# Reading an antibody interface on a BrnT family toxin

The surface this antibody covers, on a BrnT family toxin from Sphingomonadales, has two main parts. One is a helix that mixes hydrophobic side chains with arginines and lies beside the toxin's N-terminal stretch. The other is a loop rich in aspartates, with the C-terminal tail nearby. The structures and binding effects described here may be plausible, but all are computed and none is measured.

Target sequence: MEFEWNDTKCESNIAKHGIDFVRAITIWRGDVIDPAASRQMPTETRLAALGTIGDDDLVICVVYALRQGFRRIISARRARRNERRYYQDQFGHGQ

Starting antibody Fv: VH: QVQLVQSGAEVKKPGASVKVSCKASGYTFTSYAIHWVRQAPGQGLEWMGRINPKTVMTKYAPRLQDRVTMTRDTSTSTVYMELSSLRSEDTAVYYCARPTSDPDSPMGVWGQGTTVTVSS VL: DVVMTQSPLSLPVTLGQPASISCKSSQSYLEKYLKAFLNWFQQRPGQSPRRLIYKGSNRDSGVPDRFSGSGSGTDFTLKISRVEAEDVGVYYCMQDLDYPFTFGQGTRLEIK

Structure prediction before any mutation:
């Protein structure tokens, strides 16, 4: 699966959320909750995936649009408390 | 002042285990992973693994995963690395390290190192 | 495992002259992103390693501006514009893109 994004949006995401999209895409090398992995989704639909980045195992939410053959990254932010809880319940990491 | 202070030198026989401690201070202990890196005499650096002190999530180098265990004690802000079934090639200086304030950039702050000697 | 290959392994340099250390990655998958995960460390004699450069080109706090990192794809370079006596030691590149994290074999910088 390939990735793409708008560089200006990546810069604004760093300014707003402190997350570079280059780091954000590393969620897909590990344990990830991704709606497109489990069901068919329409093109151009915005999807949200949950995974971890960095040495603090920060749970993040990555919003992307599904394209033919790749993911277009739209935003990446820290997961909210309920999203972190859901992620931990699915994968059983850290109490 | 962010600091990582390690336990003292160890001398072990082949087949034994060693447990090295790394005490953190000057920051919120649970905020960052602690990495372990070793260096055999006259040789380069080898990454052994990491532990997240908040979640206890670990990643180990595949060469060592059957023999290495990392744990932590939040009450003392201390991480431990235990290496079992020691061999002479495990003779090395063992370092702990954590990121700086940027958790996406590991191993910016290093402990002083712990010499472990494995000899018959 | 991603193999990081450094050259030269031994680098004698005259004080005040530039030095250049090469690091090449075996990683071909995701190579366009590797710069963001490329780090350089210095280990002075008898000391713990110290990070100099992270994310390919960012100097750590307190690192002199005579140190610079550059490169792209699988090929990276650490440059010291004017070598000083305190620069003696071993220099390592390291990737943190993929587990296990891996170091180059090291480049020993000496004053000749």
């Amino acid at each position: 699966m390939e990735f793409e994004w708008n560089d200006t949006k990546c810069e604004s995401n760093i300014a707003k959320h402190g997350i570079d999209f280059v780091r954000a895409i590393t969620i897909w090398r590990g344990d990830v909750i991704d709606p497109a992995a489990s069901r068919q989704m329409p093109t151009e639909t915005r999807l949200a995936a949950l995974g971890t980045i960095g040495d603090d195992d920060l749970v993040i939410c990555v919003v992307y649009a599904l394209r033919q053959g790749f993911r277009r990254i739209i935003s990446a932010r820290r997961a909210r408390r309920n999203e972190r809880r859901y992620y931990q319940d699915q994968f059983g990491h850290g109490q | 002042q962010v600091q990582l202070v390690q336990s003292g030198a160890e001398v072990k026989k082949p087949g034994a285990s060693v447990k090295v401690s790394c005490k953190a201070s000057g920051y919120t202990f649970t905020s960052y992973a602690i990495h372990w890196v070793r260096q055999a005499p006259g040789q380069g650096l080898e990454w052994m693994g990491r532990i997240n002190p908040k979640t206890v999530m670990t990643k180990y180098a595949p060469r060592l995963q059957d023999r290495v265990t990392m744990t932590r004690d939040t009450s003392t802000s201390t991480v431990y690395m235990e290496l079992s079934s020691l061999r002479s090639e495990d003779t090395a200086v063992y370092y702990c390290a954590r990121p700086t304030s940027d958790p996406d950039s590991p191993m910016g702050v290093w402990g002083q190192g712990t010499t472990v000697t494995v000899s018959s | 495992d991603v193999v990081m290959t450094q050259s030269p392994l031994s680098l004698p340099v005259t004080l005040g002259q530039p030095a250049s250390i090469s690091c090449k990655s075996s990683q071909s998958y995701l190579e366009k992103y590797l710069k963001a995960f490329l780090n350089w460390f210095q280990q002075r004699p008898g000391q713990s390693p110290r990070r100099l450069i992270y994310k390919g080109s960012n100097r750590d706090s307190g690192v002199p501006d005579r140190f610079s990192g550059s490169g792209s794809g699988t090929d990276f370079t650490l440059k010291i514009s004017r070598v000083e006596a305190e620069d003696v030691g071993v220099y390592y590149c390291m990737q943190d893109l993929d587990y296990p994290f891996t170091f180059g074999q090291g480049t020993r910088l000496e004053i000749k």

Antibody residues carry HC for the heavy chain or LC for the light chain, and residues without a prefix belong to the toxin. Numbering runs sequentially along each chain and follows no antibody scheme. Each round makes changes to the template, meaning the best design so far.

## The acidic loop and the helix face

Round 1 tries HC A33V with LC K32S, a variant thought to leave the antibody less able to bind. In the template, HC A33 rests against D55 and LC K32 forms a salt bridge with E2. Valine may crowd the aspartate, and serine has no charge to offer the glutamate. The variant has no reliable modelled pose, so either change could be responsible.

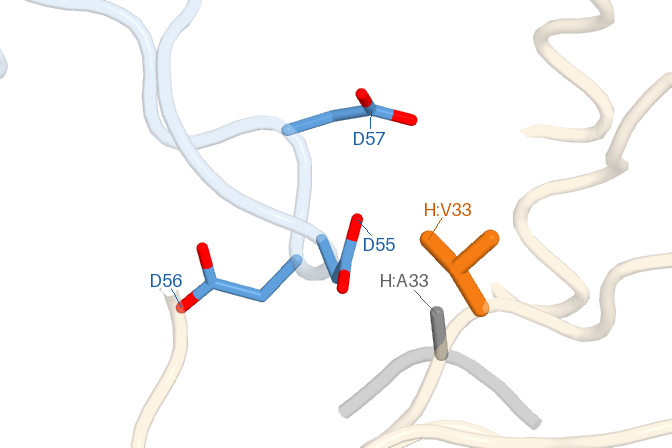
HC A33V near target D55, D56 and D57, with the old side chain in gray, the new one in orange and target residues in blue. Throughout, dashed lines are the polar contacts of just the one model drawn; only those that persist from model to model count as bonds in the text.

With HC R50A/P106R in round 2, predicted binding gets worse. HC R50 pairs its positive charge with D57, which alanine cannot do. HC P106 only grazes D55, and although an arginine there might seem to suit an acidic loop, it also removes a proline that may shape CDR-H3. The model cannot place this variant with confidence.

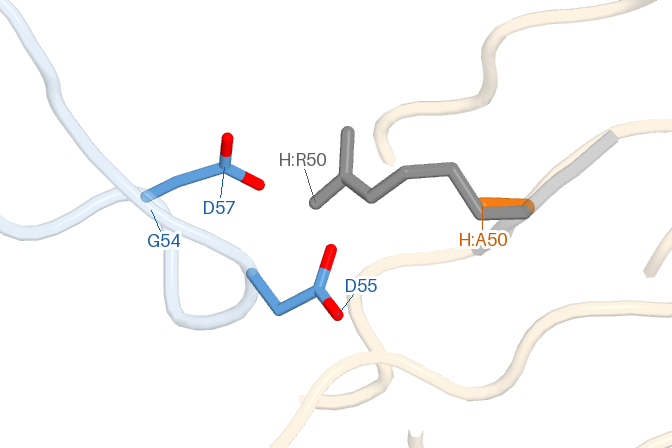
HC R50A laid onto the template's pose, with target G54, D55 and D57.

After round 3's HC K54Q and LC Y99E, the antibody is expected to hold the toxin more loosely than the template does. HC K54 has no steady partner, and LC Y99 just brushes R29. A glutamate near an arginine sounds attractive, but no dependable pose emerges to show such a pair, and the sparse contacts do not explain the loss.

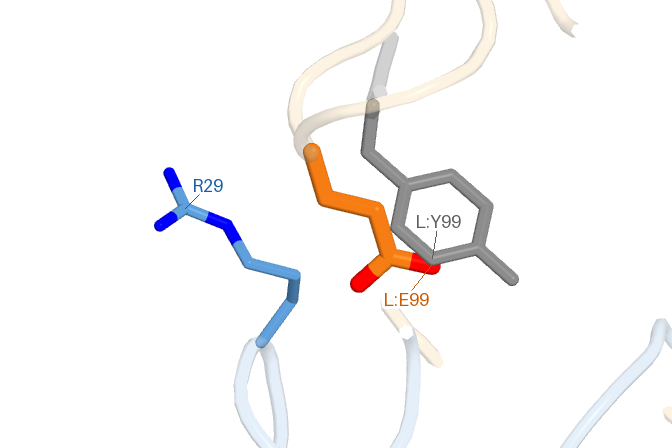
LC Y99E beside target R29.

Round 4 combines HC N52Y with LC Y33E, and the variant is predicted to bind less strongly. HC N52 hydrogen bonds to D57 and the backbone of D56, an arrangement that a bulky tyrosine is unlikely to reproduce. LC Y33 lies against W5, V22 and I25, a greasy patch poorly suited to a charge. The new pose is uncertain, and both changes are suspects.

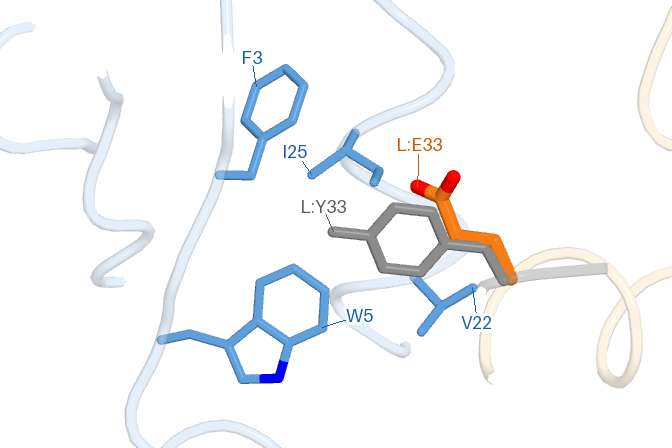
LC Y33E laid onto the template's pose, with target F3, W5, V22 and I25.

## Where CDR-L1 crosses the helix

In round 5, HC Y32K with LC F37A is computed to make the antibody a poorer binder. HC Y32 makes no lasting contact, whereas the ring of LC F37 covers V22, R23 and T26. Losing that cover is the likelier cause, though a paired change with no trustworthy pose cannot settle the matter.

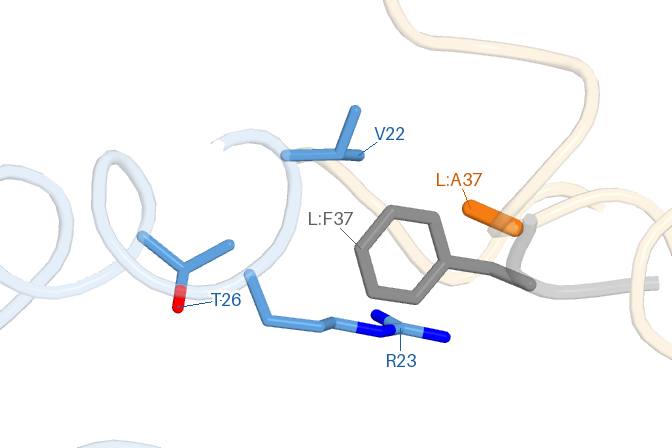
LC F37A with target V22, R23 and T26.

When it comes to LC F37Q alone, in round 6, modelled binding gets worse. Glutamine keeps more bulk than alanine, but it is flexible and polar, and again no clear binding mode appears. This suggests that V22, R23 and T26 are better served by a flat, nonpolar face.

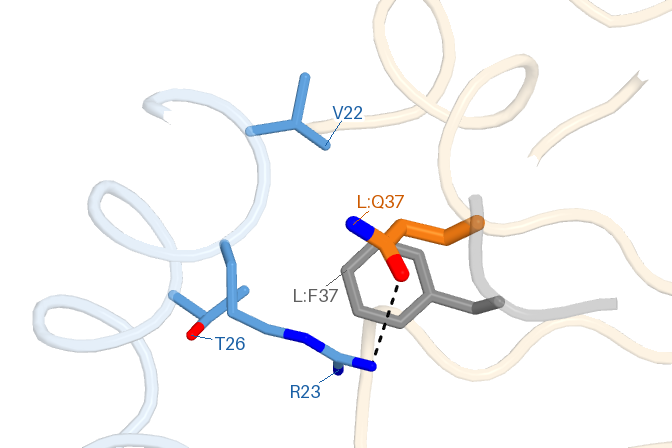
LC F37Q with target V22, R23 and T26.

After LC A36E in round 7, the predicted grip is looser than the template's. The alanine sits at the edge of contact with V22 and R23. Glutamate could in principle reach the arginine, but the model finds no convincing arrangement. There may be too little room for a larger, charged group beside V22.

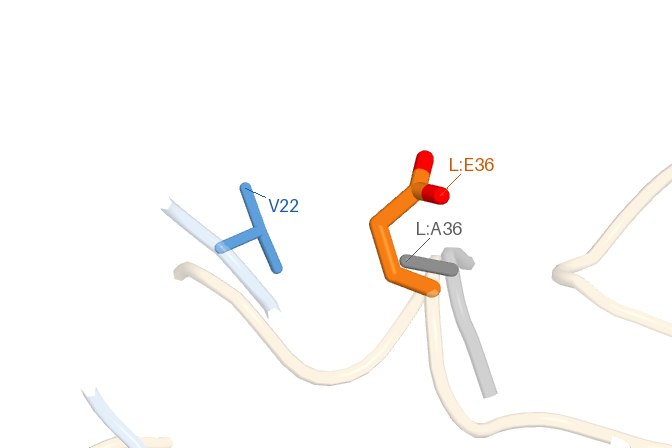
LC A36E next to target V22.

## The CDR3 loops and their neighbours

Round 8's HC P103Y/D104E variant is expected to bind less strongly. Both original residues use their main chain: HC P103 hydrogen bonds to the backbone of D55, and HC D104 to R23, which it also leans on. Such bonds depend on loop shape, so replacing the proline or lengthening the acid could disturb them. The variant's pose is too uncertain to check.

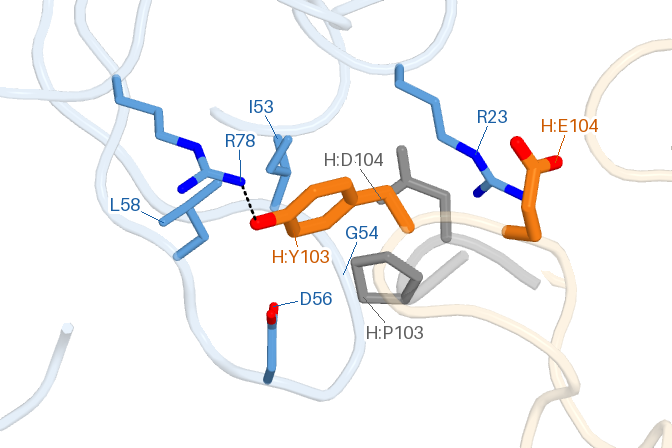
HC P103Y/D104E with target R23, I53, G54, D56, L58 and R78.

Round 9 pairs HC P103D with LC Y99K, which is thought to reduce the antibody's ability to bind. No reliable pose is available, but charge offers a possible reading. One change puts an acid where the proline met the acidic loop, and the other puts a lysine where the tyrosine skimmed R29.

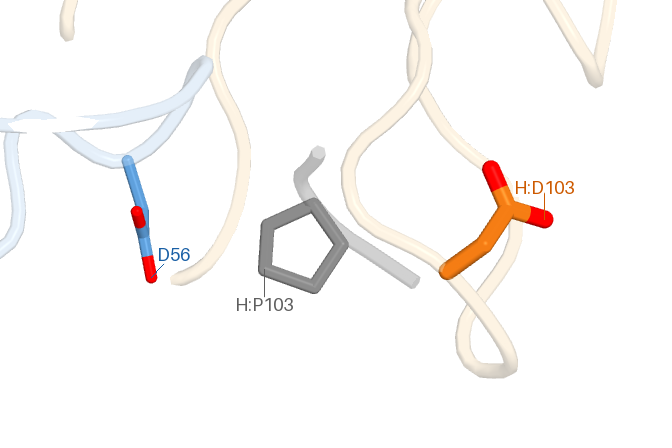
HC P103D laid onto the template's pose, with target D56.

With HC H35V in round 10, computed binding declines. The histidine both touches D55 and hydrogen bonds to it. Valine is shorter and its side chain cannot make that bond, and the variant does not settle into a clear pose. D55 seems to need a polar partner here.

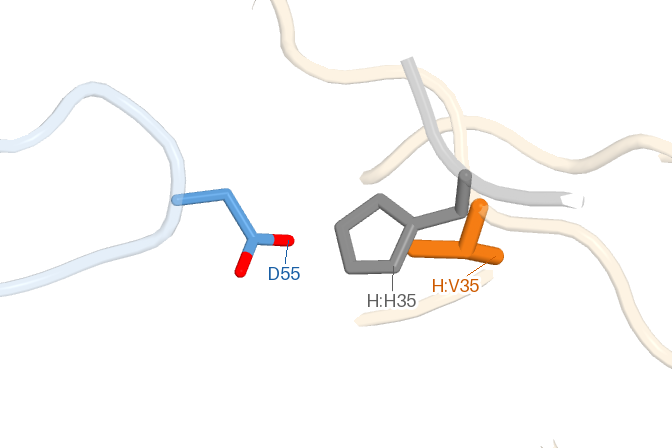
HC H35V beside target D55.

After LC Y33I/L97I in round 11, the antibody is predicted to hold on more loosely than the template. Both positions stay hydrophobic, but their shapes change. Isoleucine may cover W5, V22 and I25 less well than a ring does, and its branching close to the main chain could upset the backbone hydrogen bond from LC L97 to R29. Without a firm pose, both ideas remain open.

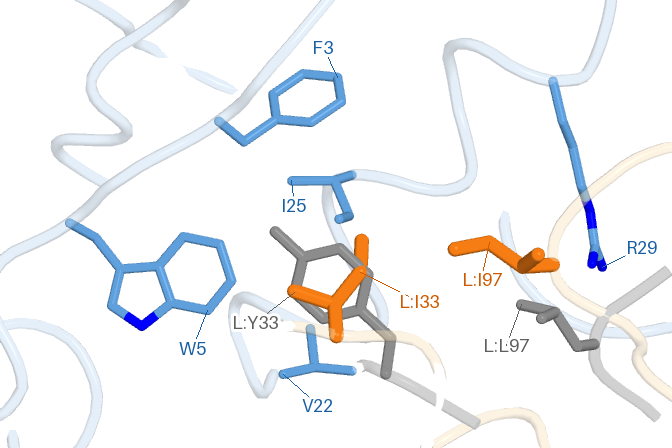
LC Y33I/L97I with target F3, W5, V22, I25 and R29.

## Along the helix and out to the tail

The LC L30W/F101Y variant of round 12 is predicted to bind far more strongly. Neither original residue has a steady contact with the toxin. Now LC W30 spreads its broad ring over F3, I25, T26 and R29, while LC Y101, with its added hydroxyl, hydrogen bonds to D55 and rests against it. Each suits its surroundings, and the gain cannot be divided between them.

The rest of the interface adjusts too. HC R50 comes to lie against D55, HC T55 against Q95 and LC Y33 against F3, while HC P99 leaves D55 and LC L97 loses its backbone bond to R29. This variant becomes the template.

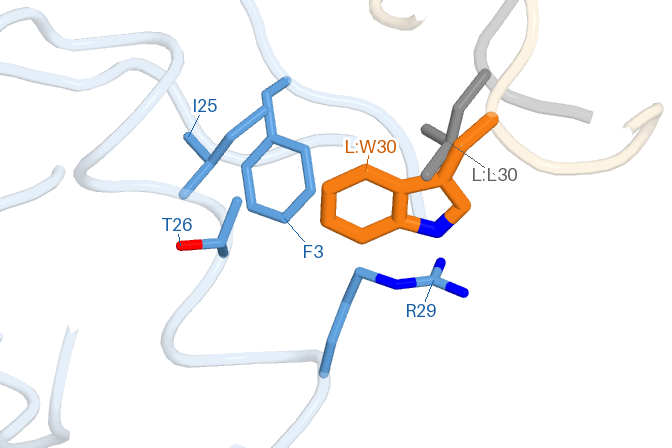
LC L30W with target F3, I25, T26 and R29.

In round 13, HC M57F is thought to leave the antibody better able to bind. Phenylalanine touches the same residues as methionine, D57 and H93, so no new partner explains the gain. A rigid ring may simply sit against the histidine better than a flexible chain does. The change is carried forward.

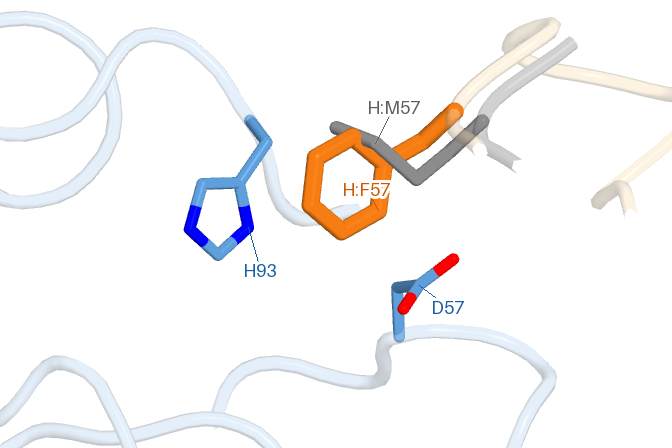
HC M57F with target D57 and H93.

## Around the helix arginines

With HC D104T and LC Y29L in round 14, predicted binding gets much worse. In this template, HC D104 lies against R23 and forms a salt bridge with it, while LC Y29 has no regular partner. The lost charge is an obvious candidate, but the variant has no credible pose, and an effect of leucine on the shape of CDR-L1 cannot be excluded. Neither change is kept.

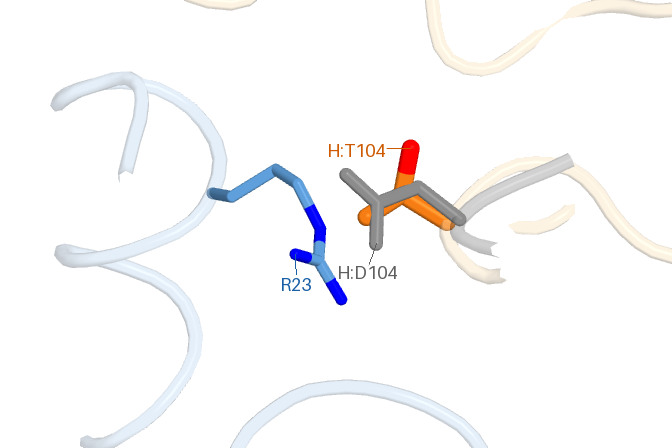
HC D104T laid onto the template's pose, with target R23.

After HC Y32H and LC Y29E in round 15, the antibody is expected to hold the toxin more tightly than the template does. Neither tyrosine had a steady contact. LC E29 now makes a salt bridge with the toxin's R29, and HC H32 lightly touches D56.

The new charge pair is the most visible explanation, although it is not tested alone. HC A33 also gains a backbone hydrogen bond to D56, and LC W30 extends onto W28. Meanwhile HC R50 gives up its packing and a salt bridge with D55, and HC F57 moves off D57. Both changes enter the template.

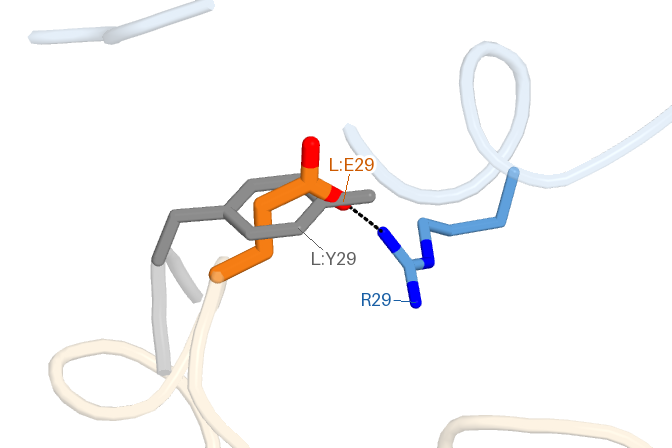
LC Y29E beside target R29.

Round 16 makes HC D104T on its own, and the modelled variant binds less strongly. Threonine keeps the backbone hydrogen bond to R23, adds one from its side chain, and nestles against R23 and G54. But the salt bridge with R23 is gone, and D57 loses both its salt bridge to HC R50 and its hydrogen bond to HC N52. The new neutral contacts apparently do not repay those losses, and the aspartate stays.

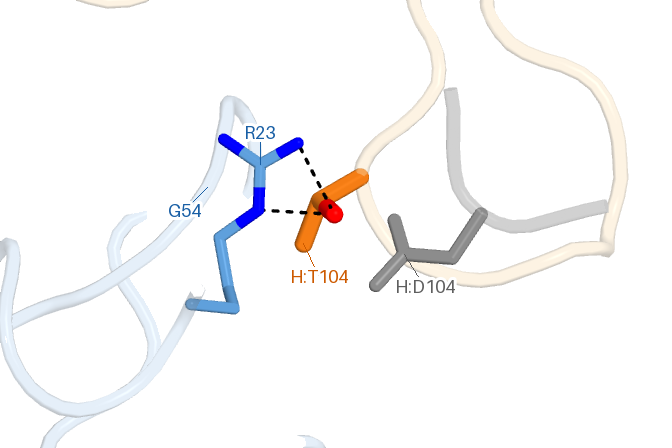
HC D104T with target R23 and G54.

## The patch beside the N-terminus

In round 17, LC Y33E alone is predicted to leave the antibody far less able to bind. The template's tyrosine lies across F3, W5, V22 and I25 and hydrogen bonds to the backbone of F3. Glutamate would bring a charge to that nonpolar surface, near the like-charged E2. The variant has no well-defined pose and is set aside.

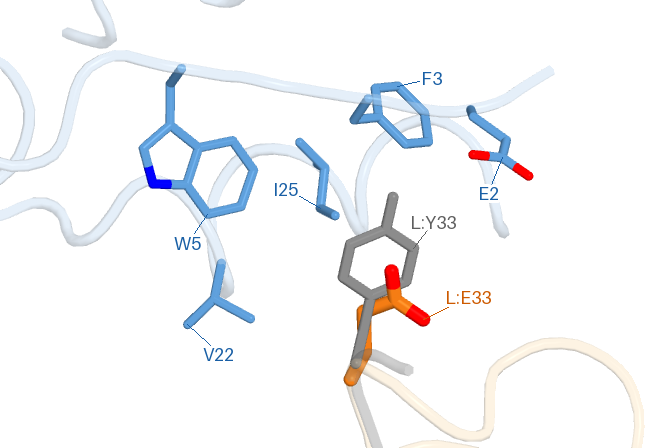
LC Y33E with target E2, F3, W5, V22 and I25.

When it comes to LC Y33M in round 18, computed binding gets much worse. Methionine still touches W5, V22 and I25, but loses both the packing and the hydrogen bond with F3. The salt bridge from LC K32 to E2 also disappears, and a new one from LC D96 to R23 does not appear to compensate. Hydrophobic character alone seems insufficient here, and the template keeps its tyrosine.

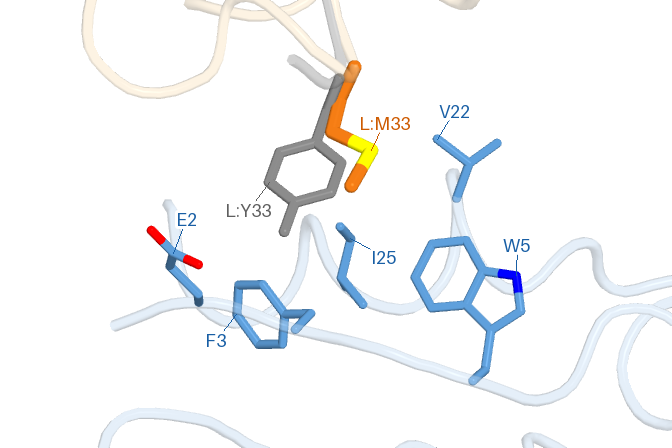
LC Y33M with target E2, F3, W5, V22 and I25.

## The whole interface

The best design overall is the round 15 variant, predicted to bind far better than the starting antibody. It carries HC Y32H/M57F and LC Y29E/L30W/F101Y.

Final antibody Fv: VH: QVQLVQSGAEVKKPGASVKVSCKASGYTFTSHAIHWVRQAPGQGLEWMGRINPKTVFTKYAPRLQDRVTMTRDTSTSTVYMELSSLRSEDTAVYYCARPTSDPDSPMGVWGQGTTVTVSS VL: DVVMTQSPLSLPVTLGQPASISCKSSQSEWEKYLKAFLNWFQQRPGQSPRRLIYKGSNRDSGVPDRFSGSGSGTDFTLKISRVEAEDVGVYYCMQDLDYPYTFGQGTRLEIK

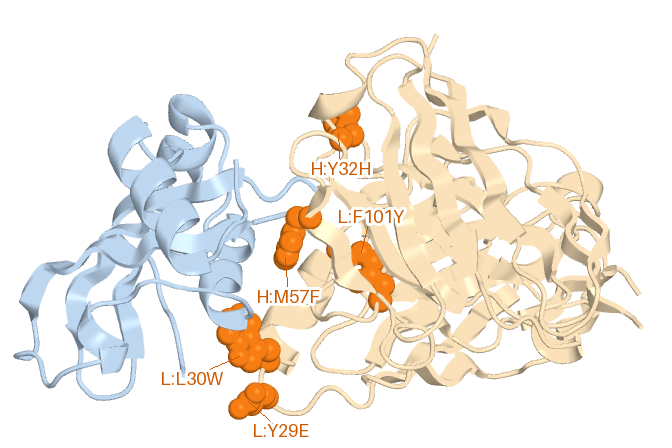
The final complex, with the target in pale blue, the antibody in pale orange and the side chains that differ from the start as orange spheres.

On the helix and the N-terminal patch, the predictions favor aromatic side chains from CDR-L1. LC Y33 supplies both a ring and a hydrogen bond to F3, and LC F37 covers V22, R23 and T26, with single changes supporting each. LC W30 adds broad cover along the helix, though its evidence is shared with LC Y101. Around these rings, the favored design matches charges: HC D104 with R23, LC E29 and LC D98 with R29, and LC K32 with E2.

At the acidic loop, the predictions favor hydrogen bond donors and a well-placed positive charge. HC H35 and LC Y101 meet D55, HC R50 and HC N52 hold D57 and the loop's backbone, and a ring at HC 57 rests on the nearby H93. The small alanines at HC 33 and LC 36 appear worth keeping. The predictions argue against putting charge on the hydrophobic patch, trading its aromatic partners for smaller or more flexible side chains, and neutralizing the acid opposite R23. Replacing the CDR-H3 prolines also looks risky, although that evidence comes only from paired changes.